# Side-chain changes in a minibinder for a tetratricopeptide repeat protein

The target is a tetratricopeptide repeat protein from the TACK group.

Target sequence: MSESIELLLKNAQILLNLGNPKEALVLYEKVLFQEPTHKEALLKKGHVLGKLGKYENTIDCYDAVIQQDSGNLLAYLNKGLAHHYVGECDVAIRCFDMVLDSKPNNTTALYNKASSLVKSGRFDEGLGLLSDVIQLDASFKEKAKFDVDFQHIKKLTEFKKITV

Starting binder sequence: SEADFAPEEEGDDGGFESLALSKALLKAAELLRSGQLDEAKQYYDYIKKNIDKLDAIQRSQFALLEKAYKKKTQ

The predicted pose of the binder on its target:
């Protein structure tokens, strides 16, 4: 007898809050066994896998969301971030551009694109976007200053100017 | 960083008391994970006092919380 999807999702959330992400993943997989295209389960599974550093599995989850919901900005954001961490910066940038095409001032997408540009060696473009996002929301100044993704450029004059 | 992955939006939980008990379940779990045992106990005791008001799903969630709570406080 299969457990209800609502029960599985609610129990998974408690397990996440208890610090048991691997047990939560088992419940999301049970949801997906019953309903392979269940969007909430795919989003939550992808999110947990991303936090565990399982980036290829993360991408698979968000691709499955995008297949059925091509306008899902959250899925593009998190897919892009997973590609960023595996070093696939050009793919990551294309994902963030999907978000920016819909929401040009989305600060999360701008910031993540800036990070991917910098990681791929496109410093002028990345610093330009970082400046733009800080002008939209000054809280990103502190975030960028302590972000390990910008560690290798922290001594650049342009980076210092943007993060004063 | 793992912290940068955006969470999905929270869904609507229903009526006032059900919402309060659902929030308390999640808060108690979070406090227990972080080692804030005195505060976790306050929420745990509140939920346990209201156990007859939990629906079947909330009782299942409470069973998971209770197992973890007893481990941390034994």
């Amino acid at each position: 007898m299969s457990e209800s999807i609502e029960l599985l999702l609610k129990n998974a959330q408690i397990l996440l809050n208890l610090g048991n992400p691997k047990e939560a993943l088992v419940l999301y997989e049970k949801v997906l066994f019953q309903e392979p295209t269940h969007k909430e389960a795919l989003l939550k599974k992808g999110h947990v896998l991303g936090k565990l550093g399982k980036y290829e599995n993360t991408i698979d989850c968000y691709d499955a969301v995008i297949q059925q919901d091509s306008g899902n900005l959250l899925a593009y954001l998190n897919k892009g971030l997973a590609h960023h961490y595996v070093g696939e910066c050009d793919v990551a940038i294309r994902c963030f551009d999907m978000v920016l095409d819909s929401k040009p001032n989305n600060t999360t997408a701008l910031y993540n694109k800036a990070s991917s540009l910098v990681k791929s060696g496109r410093f002028d473009e990345g610093l330009g976007l970082l400046s733009d996002v800080i002008q939209l929301d000054a809280s990103f100044k502190e975030k960028a200053k302590f972000d390990v993704d910008f560690q290798h450029i922290k001594k650049l004059t342009e980076f210092k100017k943007i993060t004063v | 960083s793992e912290a940068d992955f955006a969470p999905e939006e929270e869904g609507d939980d229903g009526g006032f008391e059900s919402l309060a008990l659902s929030k308390a379940l999640l808060k108690a779990a979070e406090l227990l994970r972080s080692g804030q045992l005195d505060e976790a106990k306050q929420y745990y005791d509140y939920i346990k006092k209201n156990i007859d008001k939990l629906d079947a799903i909330q009782r299942s969630q409470f069973a998971l919380l209770e197992k973890a709570y007893k481990k941390k406080t034994q």

All structures and outcomes here are computed rather than measured, with each effect judged by how a structure prediction model scores the interface.

Mutant 1. The change S34T adds a methyl group to Ser34, a residue in the binder's first helix that has no lasting contact with the target. The mutant ranks higher than the starting design and becomes the current lead. Thr34 does not engage the target either, but its neighbour Arg33 now lies against target Asn17 and hydrogen-bonds to that residue's backbone. The benefit may therefore be indirect, arising from how the arginine is positioned.

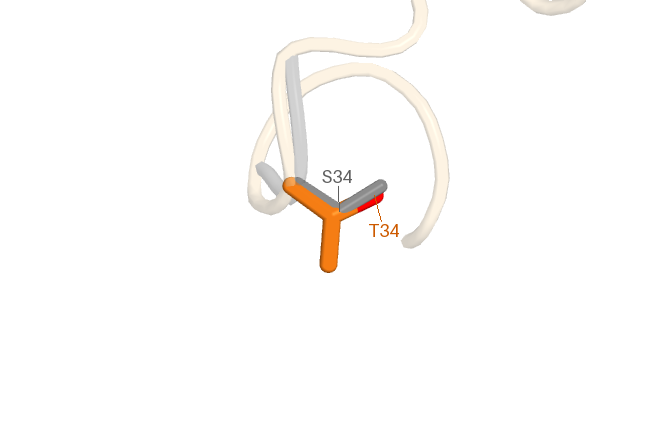
S34T is shown with the old side chain in gray and the new one in orange; target residues, blue in these close-ups, are too distant to appear here. The close-ups each come from a single predicted structure, whose polar contacts are dashed; a bond that most other predictions lack is treated as absent in the text.

Mutant 2. Y46F removes a hydroxyl group in the binder's second helix, while A56E adds a negative charge in its third. Neither Tyr46 nor Ala56 touches the target consistently. The pair is far superior by the score, and both changes pass into the current lead. Phe46 and Glu56 also lack stable partners on the target, so the contacts do not explain the gain, and neither change can be credited alone.

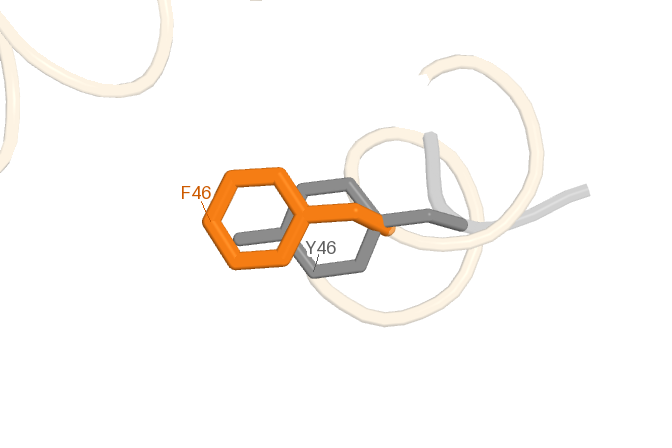
The close-up shows Y46F, with no target residue near enough to draw.

Mutant 3. D12M puts a hydrophobic side chain in the binder's long N-terminal loop, where Asp12 has no regular contact with the target. Binding is predicted to be weaker than for the current lead, so the aspartate stays. Met12 finds no steady partner either, and the contacts leave the loss unexplained.

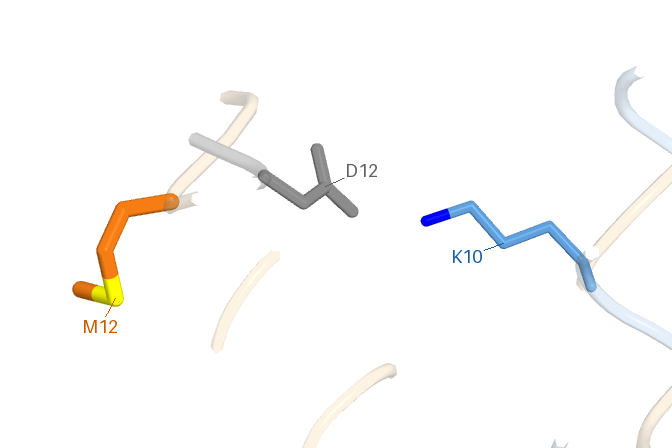
D12M is drawn with target Lys10.

Mutant 4. I57R acts on the binder's third helix, where Ile57 rests against target Glu6, Leu7 and Lys10. This mutant ranks far lower and is set aside. The model cannot place it on the target with confidence, so there are no new contacts to interpret. Although glutamate and lysine have charged tips, their carbon stems can form a nonpolar patch with a leucine. A compact isoleucine probably suits that patch better than a long, charged arginine does.

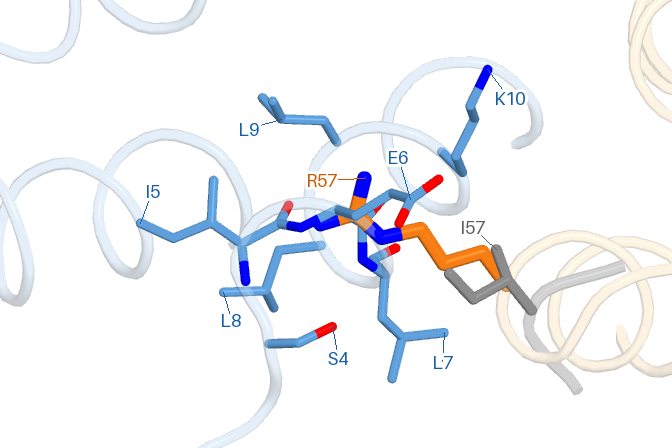
I57R is overlaid on the earlier design's pose, beside target residues including Glu6, Leu7 and Lys10.

Mutant 5. I57W replaces the same isoleucine with tryptophan, offering a broad aromatic side chain to target Glu6, Leu7 and Lys10. The mutant is predicted to bind far more weakly, and the current lead is unchanged. No reliable binding arrangement emerges. Tryptophan is largely nonpolar, which suggests that hydrophobicity is not enough here and that shape matters too.

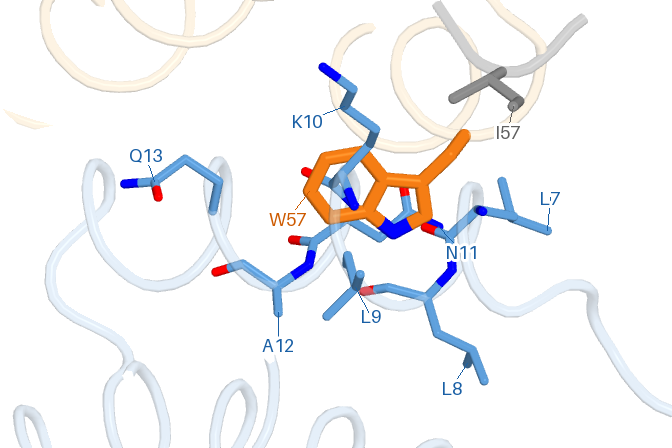
I57W is superimposed on the earlier design's pose, with the target stretch from Leu7 to Gln13.

Mutant 6. I57Y puts a smaller aromatic ring, tipped with a hydroxyl, where Ile57 meets target Glu6, Leu7 and Lys10. By the score it is far inferior to the current lead, which keeps its isoleucine. The binder's placement is again uncertain. Three single replacements with differing chemistry have now fared alike, pointing to a close fit between this patch and the short, branched side chain of isoleucine.

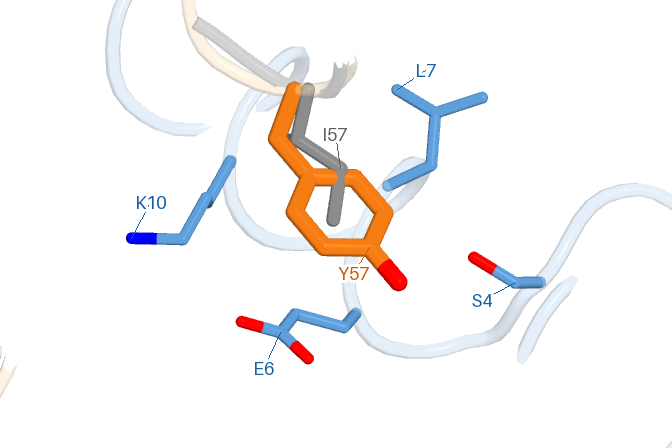
I57Y appears with target Ser4, Glu6, Leu7 and Lys10.

Mutant 7. A6Q in the binder's loop is combined with Q61H in its third helix. Ala6 makes a backbone hydrogen bond to target Asn78. Gln61 lies against target Lys10 and Ile14, hydrogen-bonds to the backbone of Lys10, and uses its own backbone to bond to target Asn11. The mutant ranks far lower, and neither change is kept. The modelled complex is too uncertain to read. A rigid histidine ring may fail to reproduce the reach of the glutamine amide, but the loop change could also be responsible.

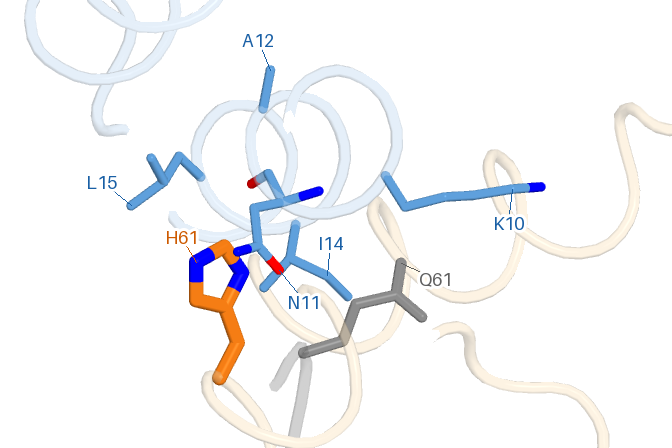
Q61H is laid onto the earlier design's pose, near target residues including Lys10, Asn11 and Ile14.

Mutant 8. D4M removes a charge from the binder's loop, and F16D adds one to its first helix. In the current lead, Asp4 forms a salt bridge with target Lys143, while Phe16 has no persistent target contact. The mutant is predicted to bind more tightly and becomes the current lead, carrying both changes. Met4 settles among target Gly50, Tyr55, Thr58, Asn78, Leu81, Ala82 and Tyr85, and its backbone hydrogen-bonds to target His47. This is largely the pocket that binder Phe5 occupies in the starting design. Binder Ser1 also gains hydrogen bonds to target His84 and Ser115, whereas Asp16 makes no stable contact. Burying a flexible, nonpolar methionine plausibly anchors the loop, although D4M is not tested apart from F16D.

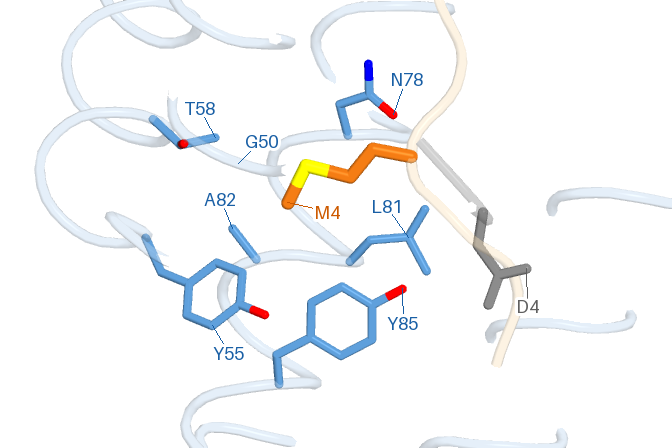
D4M is shown among target Gly50, Tyr55, Thr58, Asn78, Leu81, Ala82 and Tyr85.

Mutant 9. A29G removes the methyl group with which Ala29, in the binder's first helix, touches target Asn17 and Leu18. The result is inferior by the score, so alanine is retained. Gly29 only grazes those two residues. Elsewhere, binder Leu26 gains packing against target Asn17, and binder Glu9 loses its packing against target Gln13. The likely cost is the loss of a small, snug contact, perhaps compounded by glycine's tendency to loosen a helix.

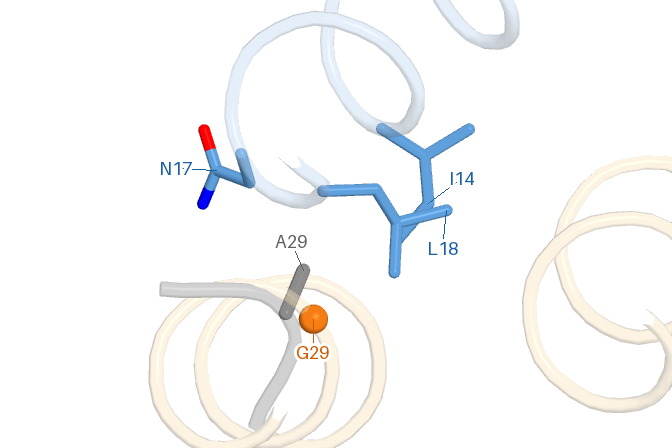
A29G is drawn with target Ile14, Asn17 and Leu18.

Mutant 10. I57L and Q61T alter successive turns of the binder's third helix. Ile57 contacts target Glu6, Leu7 and Lys10, and Gln61 contacts target Lys10, Asn11 and Ile14. Predicted binding is far weaker, and both changes are discarded. The model gives no trustworthy pose. Leucine has the same volume as isoleucine but branches differently, and threonine is probably too short to reach the target backbone as glutamine does. Either difference, or both, could account for the drop.

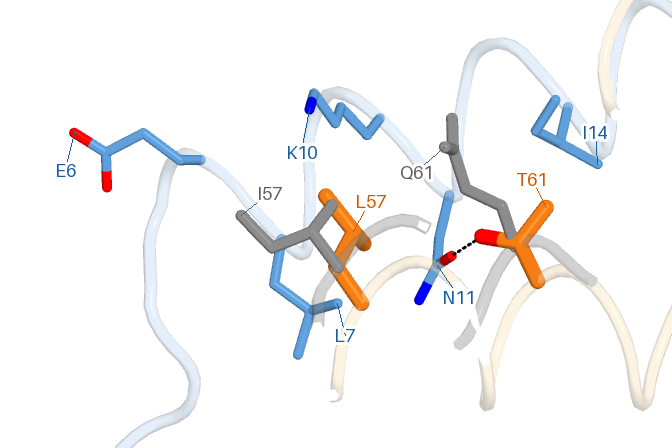
I57L and Q61T appear together with target Glu6, Leu7, Lys10, Asn11 and Ile14.

Mutant 11. E2R reverses a charge near the binder's N-terminus. Glu2 forms a salt bridge with target Lys143, lies against target Tyr111 and Asn112, and hydrogen-bonds to target Tyr85 and Asn112. The mutant ranks about level with the current lead, which stays as it is. Arg2 keeps contact with Tyr85, Tyr111 and Asn112, adds a hydrogen bond to target Ser115, and pairs with target Asp147 and Asp149 in place of Lys143. Binder Ser1 gives up target His84 and Ser115 and now touches Tyr85. This region offers partners of both charges, so the gains and losses may roughly cancel.

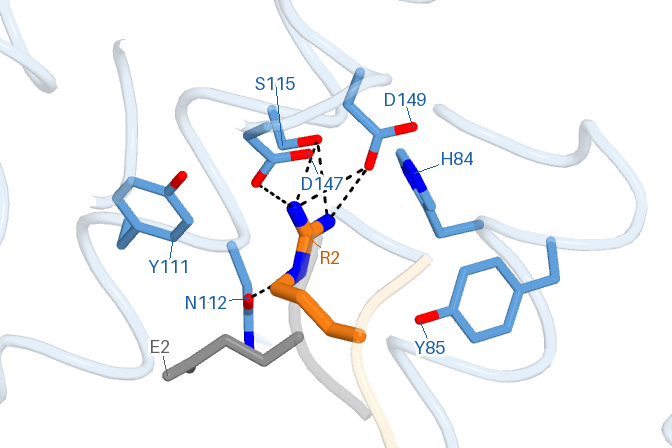
E2R is shown with target His84, Tyr85, Tyr111, Asn112, Ser115, Asp147 and Asp149.

Mutant 12. P7Y changes the binder's loop, and R33T its first helix. Pro7 nestles against target Leu43, Lys44, His47 and Leu74. Arg33 runs along target Asn17, Leu18 and Gly19 and hydrogen-bonds to the backbone of Asn17. The combination ranks lower and is not carried forward. The binder shifts on the target, with Tyr7 touching only His47. Thr33 bonds to the backbones of Asn17 and Leu18 but packs against Leu18 alone. Binder Ala29 gains contact with target Ile14, while binder Ser1 loses target His84 and Ser115. Reduced packing at either changed site is a reasonable explanation, though their effects cannot be separated.

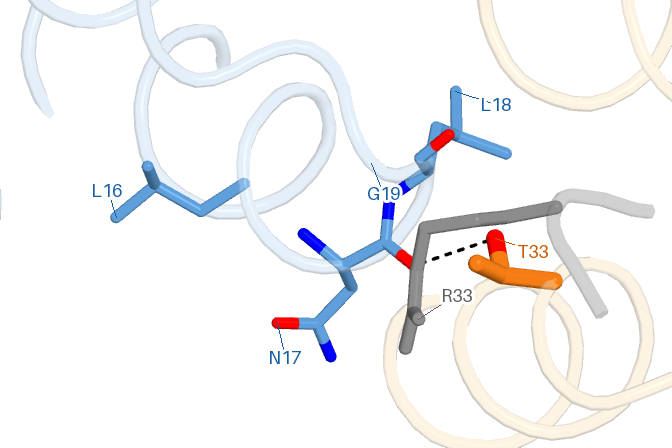
R33T is drawn beside target Leu16, Asn17, Leu18 and Gly19.

Mutant 13. A29M enlarges the binder alanine that sits against target Asn17 and Leu18. Alongside it, Q61D puts a shorter, acidic residue in place of the glutamine that engages target Lys10, Asn11 and Ile14. The score puts this mutant far lower, and the current lead stands. Its position on the target is unresolved. Methionine may crowd a close contact, while aspartate cannot donate a hydrogen bond to a backbone carbonyl as glutamine can. Both explanations remain open.

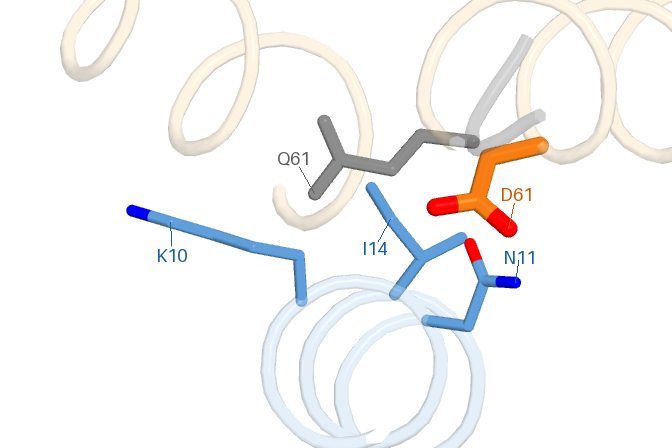
Q61D is overlaid on the earlier design's pose, with target Lys10, Asn11 and Ile14.

Mutant 14. E9H and R33L each replace a charged binder residue. Glu9, in the loop, touches target Gln13 and forms a salt bridge with target Lys44. Arg33 covers target Asn17 to Gly19 and bonds to the Asn17 backbone. The mutant is predicted to bind far more weakly, so neither change is adopted. His9 still touches Gln13 but lacks the salt bridge, and Leu33 still meets Leu18 and Gly19 but loses Asn17. Much of the packing survives, which suggests that one or both of the lost polar interactions matter.

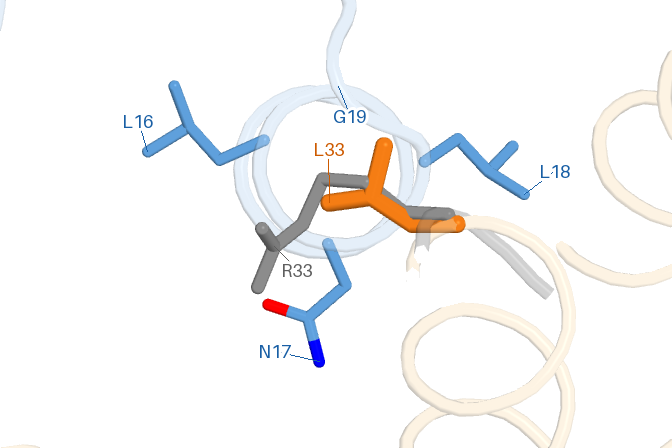
R33L appears with the target segment from Leu16 to Gly19.

Mutant 15. E2S shortens the binder glutamate that contacts target Tyr85, Tyr111, Asn112 and Lys143. A68M lengthens a third-helix alanine that touches target Leu18. Together they are far inferior by the score and are left behind. The binder sits differently, with Ser2 trading the glutamate's contacts for a hydrogen bond to target Asp147, and Met68 still reaching only Leu18. Binder Ser1 again loses target His84 and Ser115, although that also happens with E2R at no net cost. A poorer grip at position 2 may be responsible, as may the extra bulk at position 68.

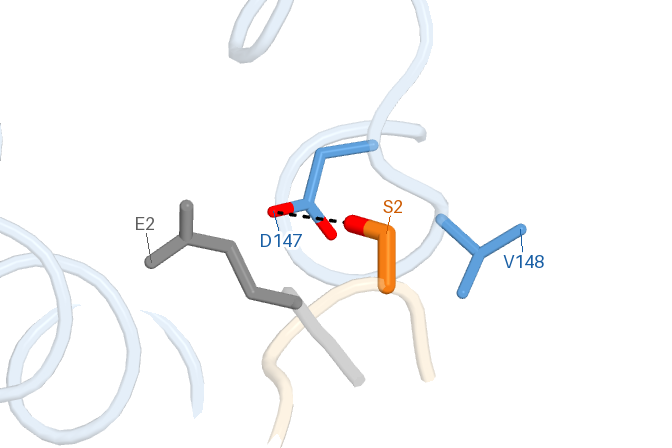
E2S is shown with target Asp147 and Val148, the old binder being laid onto the new pose.

Mutant 16. M4R introduces a charge where binder Met4 fills the pocket lined by target Tyr55, Leu81, Ala82, Tyr85 and their neighbours. Q61N keeps the amide of binder Gln61, which contacts target Lys10, Asn11 and Ile14, but shortens the side chain by one carbon. This mutant ranks far lower and does not replace the current lead. No dependable complex is modelled. Arginine would probably be costly to bury in a mostly nonpolar pocket, and asparagine may fall short of the Lys10 backbone, but neither change is tested alone.

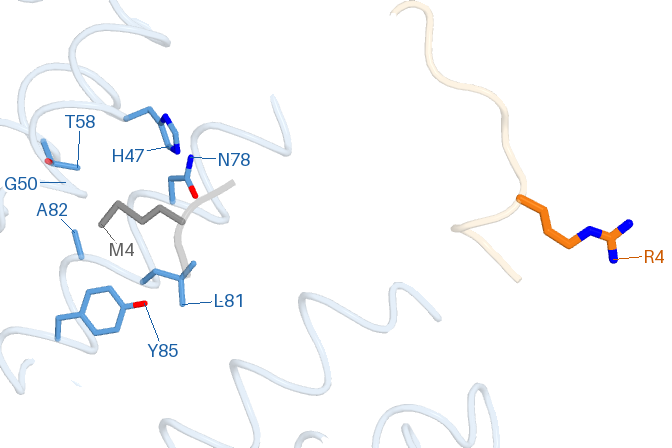
M4R is superimposed on the earlier design's pose, among target residues including His47, Asn78, Leu81 and Tyr85.

The best design overall is mutant 8, which carries S34T, Y46F, A56E, D4M and F16D. It ranks far higher than the starting design, and its interface is predicted with confidence.

Final binder sequence: SEAMFAPEEEGDDGGDESLALSKALLKAAELLRTGQLDEAKQYYDFIKKNIDKLDEIQRSQFALLEKAYKKKTQ

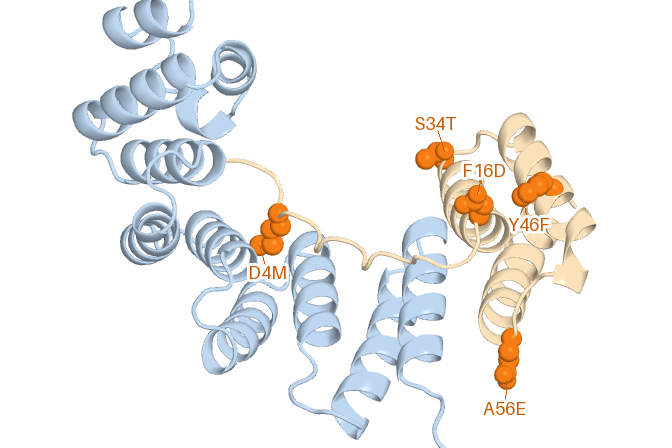
The whole final complex has the target in pale blue and the binder in pale orange, with side chains that differ from the start as orange spheres.

The predictions favor a binder that holds two regions of this target, one with helices and the other with an extended loop. Along target Glu6 to Gly19, they favor a compact, branched isoleucine at binder position 57 and a glutamine at 61 that can reach the target backbone. The case for Ile57 rests on single changes, whereas Gln61 is only ever replaced alongside another residue. On the binder's first helix, the preference is for a small alanine at 29 and probably an arginine at 33, which both packs and hydrogen-bonds. Binder Leu26, Ser60, Leu64 and Ala68 complete this face in the model.

In the binder's loop, the favored arrangement has nonpolar Met4 in the pocket around target Tyr55, Leu81 and Tyr85, with Phe5 and Pro7 packing nearby and Glu9 paired with target Lys44. Binder position 2 accepts a long charged side chain of either sign. Binder Thr34, the Phe46 and Glu56 pair, and Asp16 all arrive in higher-ranking mutants, so they are worth retaining despite having no steady target contacts.

The predictions argue most directly against arginine or large aromatic residues at binder position 57, glycine at 29 and methionine at 12. With the caution due to paired changes, they also disfavor replacing Gln61, putting a charge in the Met4 pocket, shortening residue 2, enlarging Ala29 or Ala68, and giving up the contacts of Pro7, Glu9 or Arg33.